The starting design was a 79-residue minibinder against an ester cyclase from Streptomyces.

Target sequence: MISNLTRMRAVDDAWNERDWAAYEGLLAPGLVAYAAGDTAPHGRAEHVARARRFCSRFPENHLVTHPYIAAFGHGDQTCTIARLHGRLSRPLTLPTGAEVRASVQVFDVVLVTVCRWSAGAIAEQYVFMDRASFERALGIRS

Starting binder sequence: MKTEEEIAQELAERILDIVKKYLKDKNKKGELSEDELKKILKQLKKIFKLFEESSGSDKKFFAALYEELKEIIDKYLNK

Modelled complex:
């Protein structure tokens, strides 16, 4: 019998491998998910699309799952706390056409993910992210 | 449609429920160690420090969650 914590690690491993077929296969068709800061839920297709967009923007991101910062499981629910490490490499082109070397910034943020599982797939998900640390690392607020 | 505060409250309640049940099961099986409880508290405090510069609902959510989890864990440590 595979635990839901083991399944959660498989979801995060699929994210790290950019294996979107495996990632989607662990989501219920009727998924209800709340991203950090959102007040409206999104479904499975949008959940995969958001994951793909994030990894396209930050291709060098990695979820640290060995070990999680903390992981708790009981019945059909899991709570995992993971470090998301990565960097932004983005070149800047001035209006004059002059190129500025890519500014490489490293980020290291905490994600708290709570899932309800049904038939081996995520039926409901909440995510909280330390957005202040993320924005500071990327220089967005300054 | 839920407010950001309602979502944060639901998340906190779910985390507290999961952790309470996890610790109850561990204690019933005689598998709950003082070292593991202290490690969990240390990790939670470290996470709170990372969030302390957050604004709005993010900071409020983590502070409330940390205080509730600390209370639960302290009860086991004070037995």

The structures and the changes in binding described here all came from a computer model's assessment of predicted interfaces, not from measurement.

The binder laid its first two helices across a set of target strands. In helix 1, Leu11, Ile15, Ile18, Val19 and Tyr22 covered a largely nonpolar surface that included target Phe72, Cys79, Val114, Tyr126 and Phe128. Binder Arg14 formed a salt bridge with target Glu124 and a hydrogen bond with Gln77, while binder Glu10 hydrogen-bonded to target Tyr126. Helix 2 rested against target Ile69, Phe72, Ile81, Val110 and Phe128, and the binder's N-terminus lay by target Tyr34 and Ala40.

Each candidate was made from the incumbent, the best design so far, and its mutations were kept only if it was predicted to be better.

## Candidate 1: binder position 50

p.Leu50Ile was predicted to be harmless. This helix 2 residue touched target Val110 both before and after, and binder Lys2 picked up a hydrogen bond to target Tyr126. The two isomers probably served this nonpolar contact equally well. The starting design remained the incumbent.

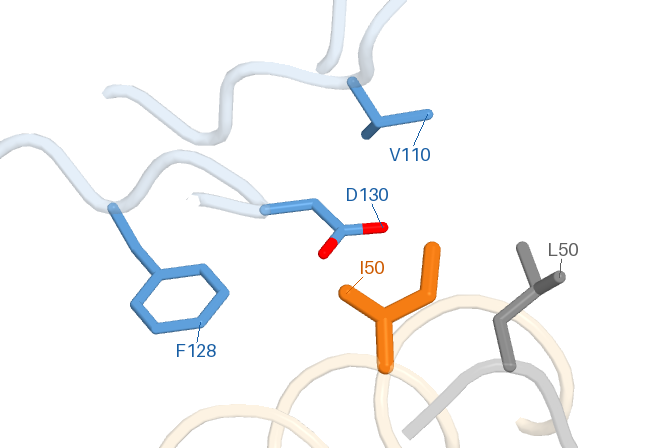
p.Leu50Ile near target Val110, Phe128 and Asp130, with the old binder laid onto the new pose, the old side chain gray, the new one orange and target residues blue. Throughout, dashed lines are the polar contacts of just the one model drawn; the text follows the consensus of the predictions, so the two can differ.

## Candidate 2: binder position 17

p.Asp17Gly was expected to leave affinity about the same. The aspartate, in helix 1, had only grazed target Gln77, and glycine made no lasting contact, so there was apparently little to lose.

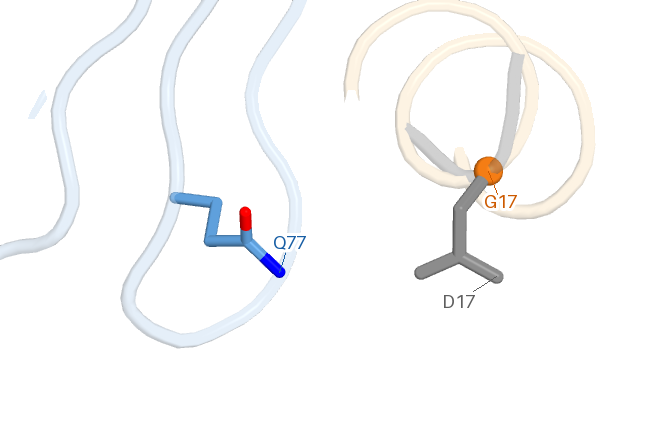
p.Asp17Gly beside target Gln77.

## Candidate 3: binder positions 10 and 14

For p.Glu10Asp + p.Arg14Trp, the predicted effect was neutral. The shorter Asp10 no longer reached target Tyr126. Trp14 gave up the salt bridge and a close approach to the like-charged target Arg116, but kept the Gln77 hydrogen bond and spread over target Val114, Cys115, Arg116, Glu124 and Tyr126. The broad ring may have offset these losses, along with some lost N-terminal packing.

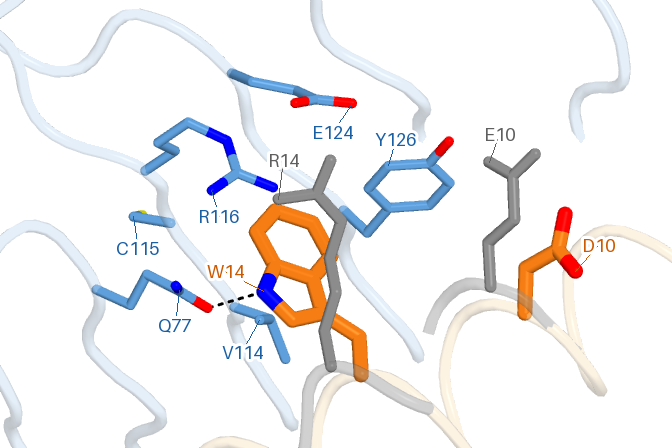
p.Glu10Asp + p.Arg14Trp with target Gln77, Val114, Arg116, Glu124 and Tyr126.

## Candidate 4: binder positions 21 and 40

p.Lys21Leu + p.Ile40Leu was expected to enhance affinity and became the incumbent. Both positions kept their partners: Leu21 in helix 1 lay against target His74, and Leu40 in helix 2 against target Phe72. Binder Ile15 also reached Phe72 and Lys2 hydrogen-bonded to target Tyr126, while binder Ile7 and Ile18 shed some packing. Leucine may suit the faces of these rings better, but neither mutation was tested alone.

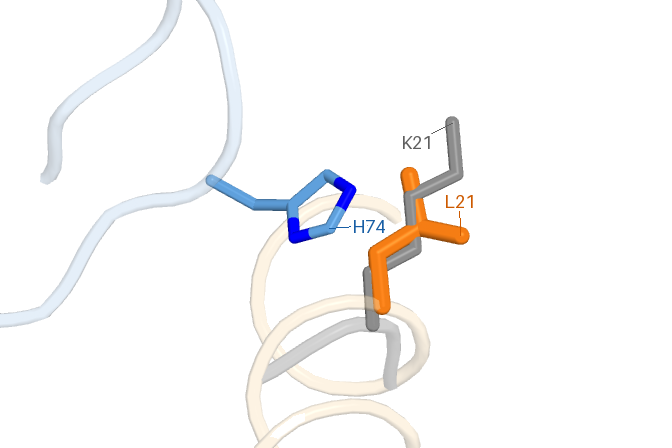
p.Lys21Leu beside target His74.

## Candidate 5: binder position 4

p.Glu4Arg made no appreciable difference to predicted binding. Glu4, at the start of helix 1, had rested on target loop residue Gly37, which arginine only brushed. Tolerance of the reversal suggested that the sign of the charge mattered little here.

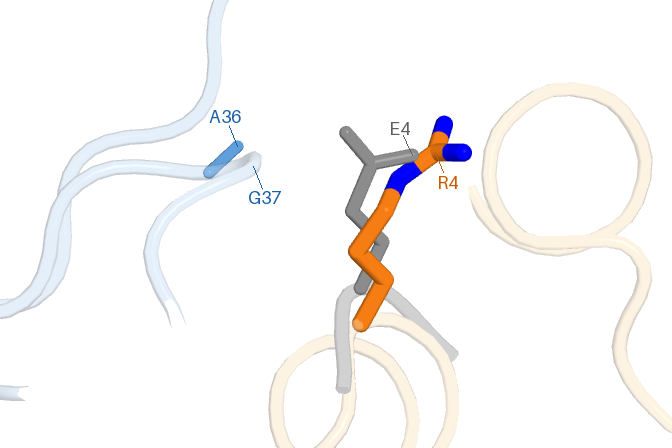
p.Glu4Arg near target Ala36 and Gly37.

## Candidate 6: binder position 18

p.Ile18Asp was predicted to be very harmful. Ile18 had nestled against target Phe72, Gly73 and Gln77, and with aspartate the model could not place the binder reliably. A carboxylate there would probably lose water without finding a countercharge, while also giving up the nonpolar packing.

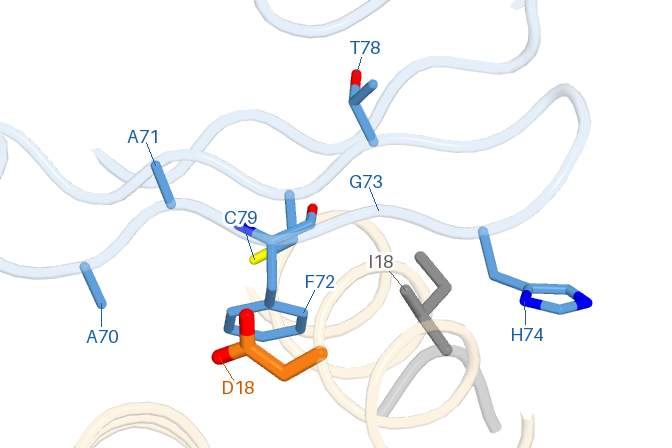
p.Ile18Asp laid onto the earlier pose, near target Phe72, Gly73, His74 and Cys79.

## Candidate 7: binder positions 47 and 50

With p.Ile47Val + p.Leu50Phe, the design was less likely to bind, by the model. The smaller Val47 kept target Ile81 but traded Val112 for Ile69. Leu50 had lain on target Phe128 in the incumbent, whereas Phe50 met Val110. Binder Ile15 and Leu44 both lost target Phe72, so resizing these helix 2 residues may have loosened the fit farther along the interface.

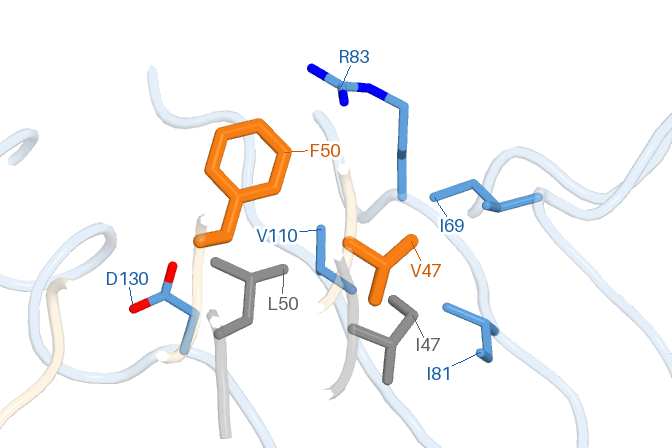
p.Ile47Val + p.Leu50Phe near target Ile69, Ile81 and Val110, with the old binder laid onto the new pose.

## Candidate 8: binder positions 18 and 47

p.Ile18Leu + p.Ile47Phe was expected to reduce affinity sharply. Leu18 left target Gly73 but added His74, Thr78 and Cys79, while Phe47 moved from target Ile81 and Val112 to Ile69 and Val110. Again binder Ile15 and Leu44 came away from target Phe72. Both mutations were nonpolar, so shape was the likelier problem, though the responsibility could not be divided between them.

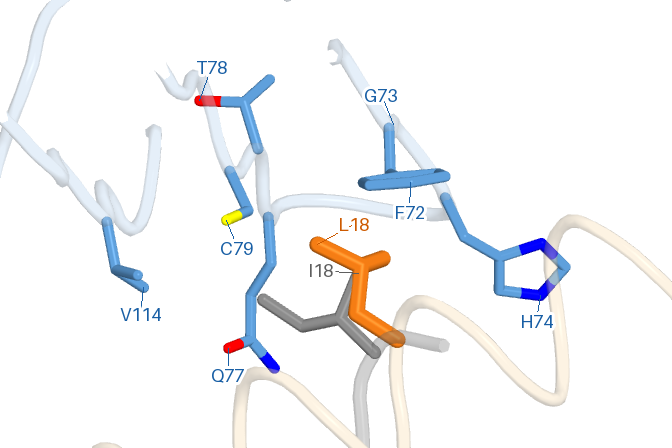
p.Ile18Leu among target Phe72, His74, Gln77, Thr78 and Cys79.

## Candidate 9: binder positions 4 and 19

The predicted effect of p.Glu4Leu + p.Val19Asp was strongly negative, and no dependable binding pose emerged. Glu4 had touched target Gly37, and Val19 had sat on target Phe72. Putting a charge against that aromatic ring was a plausible cause, but Leu4 may have contributed.

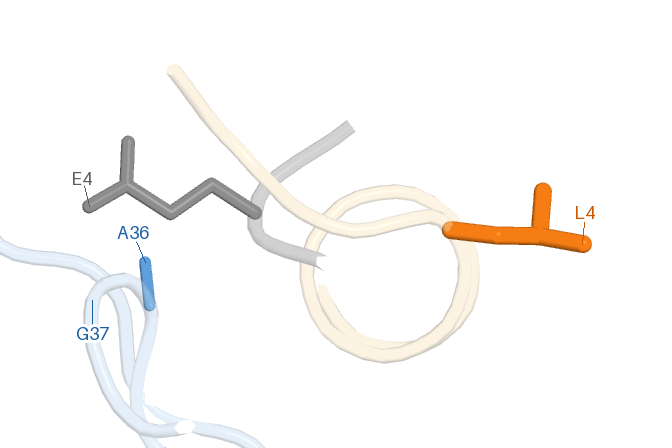
p.Glu4Leu laid onto the earlier pose, near target Ala36 and Gly37.

## Candidate 10: binder positions 2 and 51

p.Lys2Trp + p.Phe51Tyr made binding much less likely, by the model. Trp2 stayed on target Tyr34 but lost lysine's hydrogen bond to Tyr126 and the backbone pairing with Thr39. Phe51 had covered target Val112 and Phe128, whereas Tyr51 held no stable contact, perhaps because its hydroxyl suited that nonpolar patch poorly. The whole binder shifted, and either mutation could have driven the move.

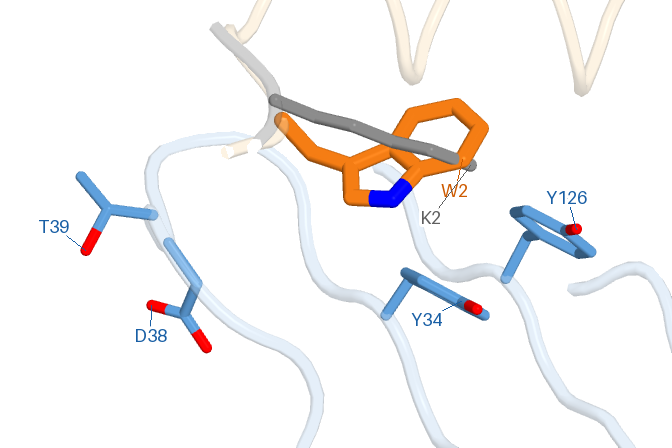
p.Lys2Trp with target Tyr34, Asp38, Thr39 and Tyr126.

## Candidate 11: binder positions 2 and 14

p.Lys2Glu + p.Arg14Gln was predicted to do substantial harm, leaving the binder's placement uncertain. Lys2 had held target Tyr34, Thr39 and Tyr126, and Arg14 had engaged target Gln77, Val114 and Glu124. Glutamine cannot form a salt bridge and has no broad ring to compensate, while Glu2 may have been unwelcome near the acidic target Asp38.

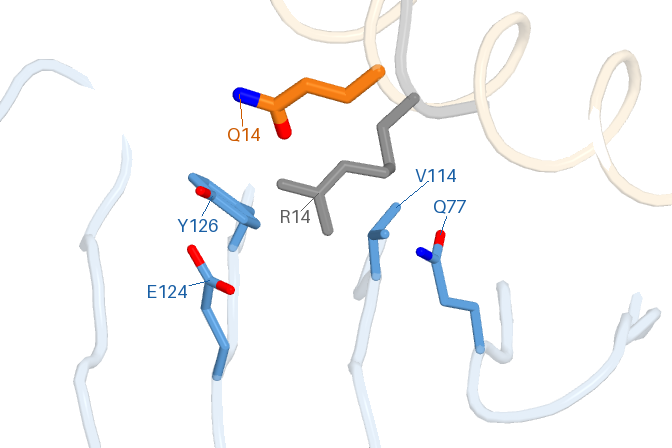
p.Arg14Gln with target Gln77, Val114, Glu124 and Tyr126.

## Candidate 12: binder positions 1 and 14

For p.Met1Leu + p.Arg14Ser, the predicted effect was severely negative, and the model settled on no trustworthy pose. Met1 had leaned on target Thr39. Serine was probably too short to replace Arg14's reach to target Gln77 and Glu124, although its effect was not separated from that of Leu1.

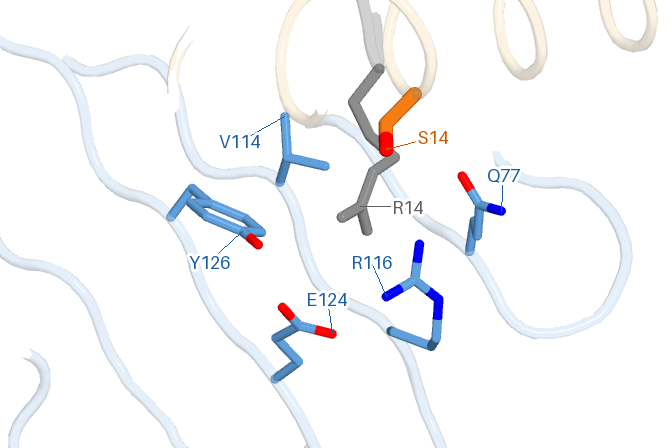
p.Arg14Ser with target Gln77, Val114, Arg116, Glu124 and Tyr126.

## Candidate 13: binder position 15

p.Ile15Val was expected to reduce affinity greatly. In the middle of helix 1, Ile15 had spanned target Phe72, Cys79 and Val114, but valine retained only Cys79. Binder Lys2 also lost its hydrogen bond to target Tyr126. Removing just one methyl group apparently left this nonpolar site underfilled.

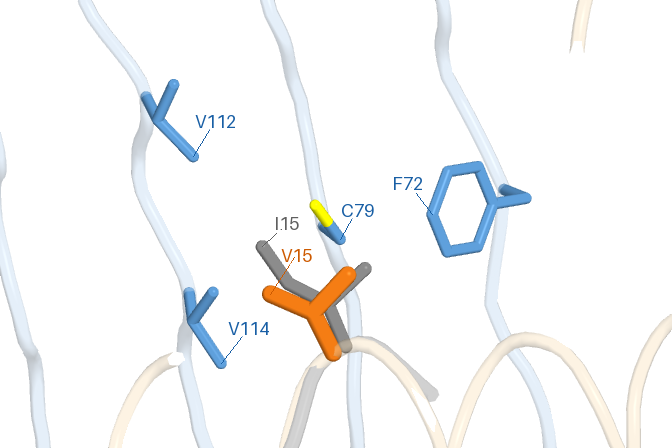
p.Ile15Val among target Phe72, Cys79, Val112 and Val114.

## Candidate 14: binder position 4

p.Glu4Ser left the design far less likely to bind, by the model. Serine left target Gly37 and only skimmed Thr39. Binder Lys2 lost its hydrogen bonds to target Thr39 and Tyr126, and Glu10 lost its own to Tyr126, although binder Ile7 and Leu11 gained packing. Since arginine had been tolerated, a long, helix-favoring side chain may help hold this end of the binder in place.

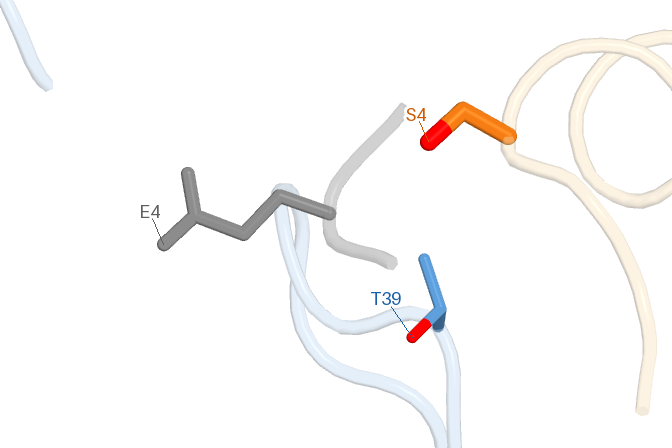
p.Glu4Ser near target Thr39, with the old binder laid onto the new pose.

## Candidate 15: binder position 14

p.Arg14Lys was predicted to be highly harmful. Lysine lay against target Val114 and Tyr126 but made neither the Glu124 salt bridge nor the Gln77 hydrogen bond, and binder Lys2 lost its hydrogen bonds too. Positive charge alone was evidently not enough. Arginine and tryptophan both offer a large, flat group that can donate a hydrogen bond, which may be what the site prefers.

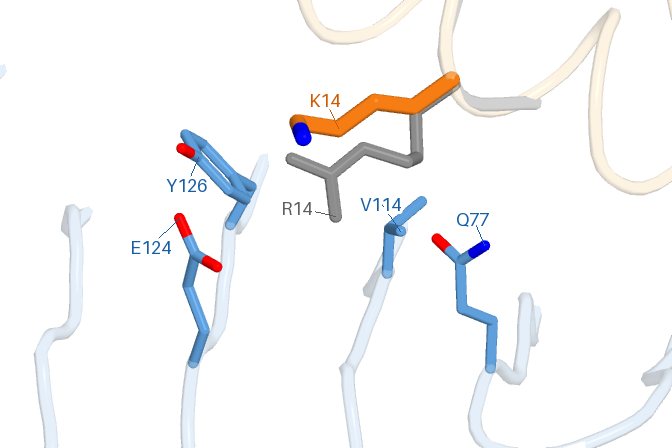
p.Arg14Lys with target Gln77, Val114, Glu124 and Tyr126.

## Candidate 16: binder position 25

The predicted effect of p.Asp25Asn was strongly negative. Asp25, in helix 1, had made only glancing contact with target His74, yet with asparagine the model found no convincing pose. So faint a contact did not explain the size of the change.

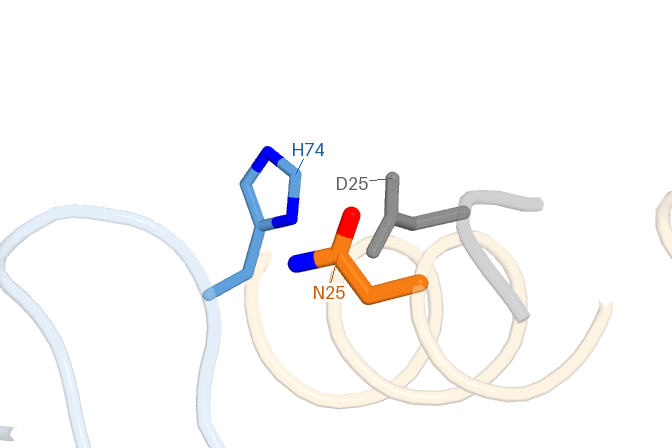
p.Asp25Asn laid onto the earlier pose, near target His74.

## Candidate 17: binder position 73

p.Ile73Met was predicted to be helpful, and this candidate became the incumbent, keeping Leu21 and Leu40. Neither side chain at this helix 3 position had a persistent target contact. Binder Lys2 even lost its hydrogen bond to target Tyr126, and Ile15 its contact with target Phe72. The contacts did not account for the gain, which may have come from packing within the binder.

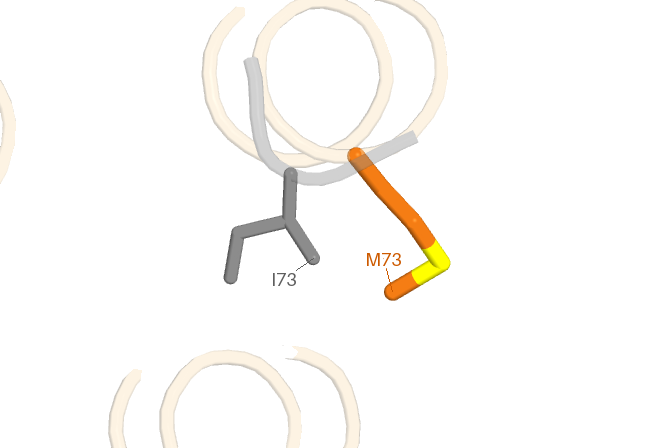
p.Ile73Met, with no target residue near enough to be drawn.

## Candidate 18: binder positions 19 and 50

p.Val19Ala + p.Leu50Ile was expected to reduce affinity markedly, and the pose became unreliable. Val19 had covered target Phe72, and Leu50 target Phe128. The earlier tolerance of Ile50 cast suspicion on the small Ala19, but that test had used the starting design, where position 50 met target Val110 instead.

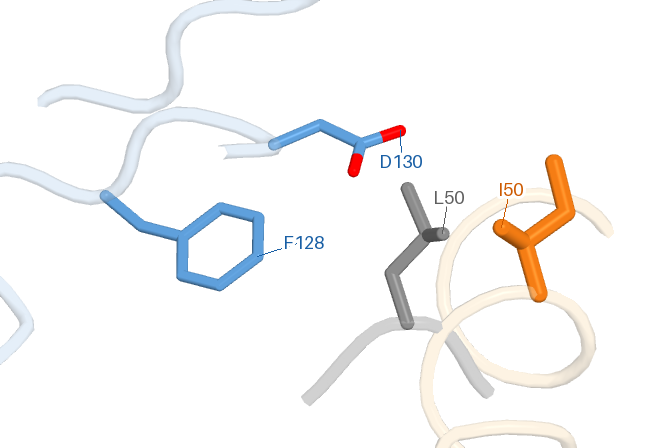
p.Leu50Ile laid onto the earlier pose, near target Phe128 and Asp130.

## Candidate 19: binder position 14

p.Arg14Lys, now on the incumbent carrying Met73, was again predicted to be very harmful. The salt bridge to target Glu124 gave way to packing against Tyr126, and the binder shifted. The repeat supported the inference that lysine could not reproduce arginine's geometry here.

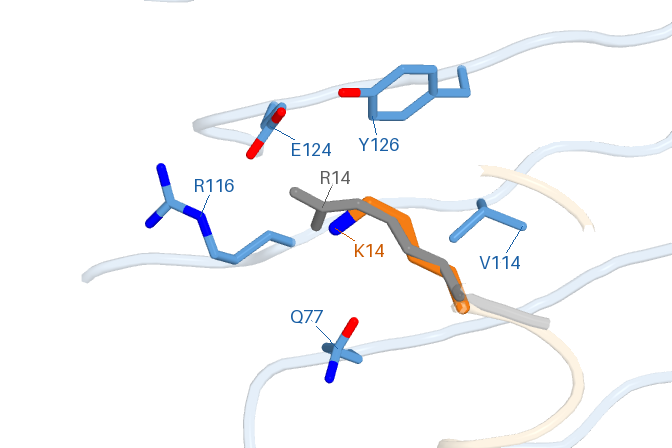
p.Arg14Lys with target Gln77, Val114, Arg116, Glu124 and Tyr126.

## The resulting design

The best design was candidate 17, carrying p.Lys21Leu + p.Ile40Leu + p.Ile73Met. It was predicted to bind far better than the starting design, and its interface was modelled with confidence.

Final binder sequence: MKTEEEIAQELAERILDIVKLYLKDKNKKGELSEDELKKLLKQLKKIFKLFEESSGSDKKFFAALYEELKEIMDKYLNK

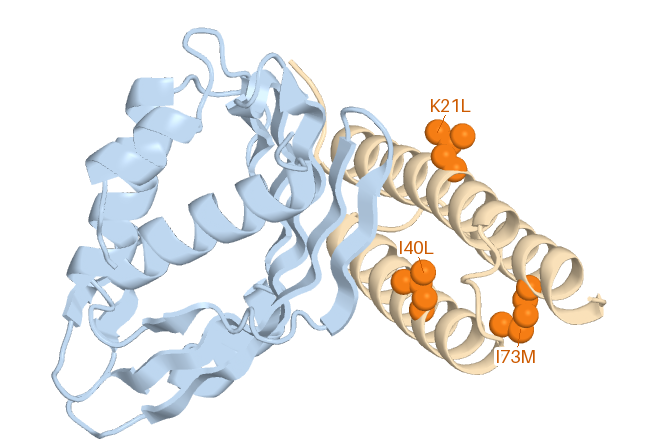
The whole final complex, with the target pale blue, the binder pale orange and the side chains that differ from the start as orange spheres.

## What the predictions favored

The predictions favored closely fitted nonpolar side chains over the target's strands. Target Phe72 was the hub, surrounded by binder Ile18, Val19, Tyr22, Leu40 and Leu44, with Leu21 on nearby target His74. Binder Leu11 and Ile15 covered target Val114 and its neighbors, and position 15 needed the full length of isoleucine. On helix 2, Ile47, Leu50 and Phe51 covered target Ile81, Val112 and Phe128.

On the polar side, the model favored arginine at binder position 14, paired with target Glu124. Tryptophan was the only tolerated alternative, and only in a double mutant. It also favored a long side chain of either charge at position 4, aspartate over asparagine at 25 and, away from the interface, methionine at 73. Every replacement of binder Lys2 fared badly, though none was tested alone.

The changes to avoid, by these predictions, were charge facing target Phe72, a smaller residue at binder position 15, serine at 4, and lysine at 14. Paired mutations also argued, less directly, against glutamine or serine at 14, shrinking Val19, resizing Ile47 or adding a hydroxyl to Phe51.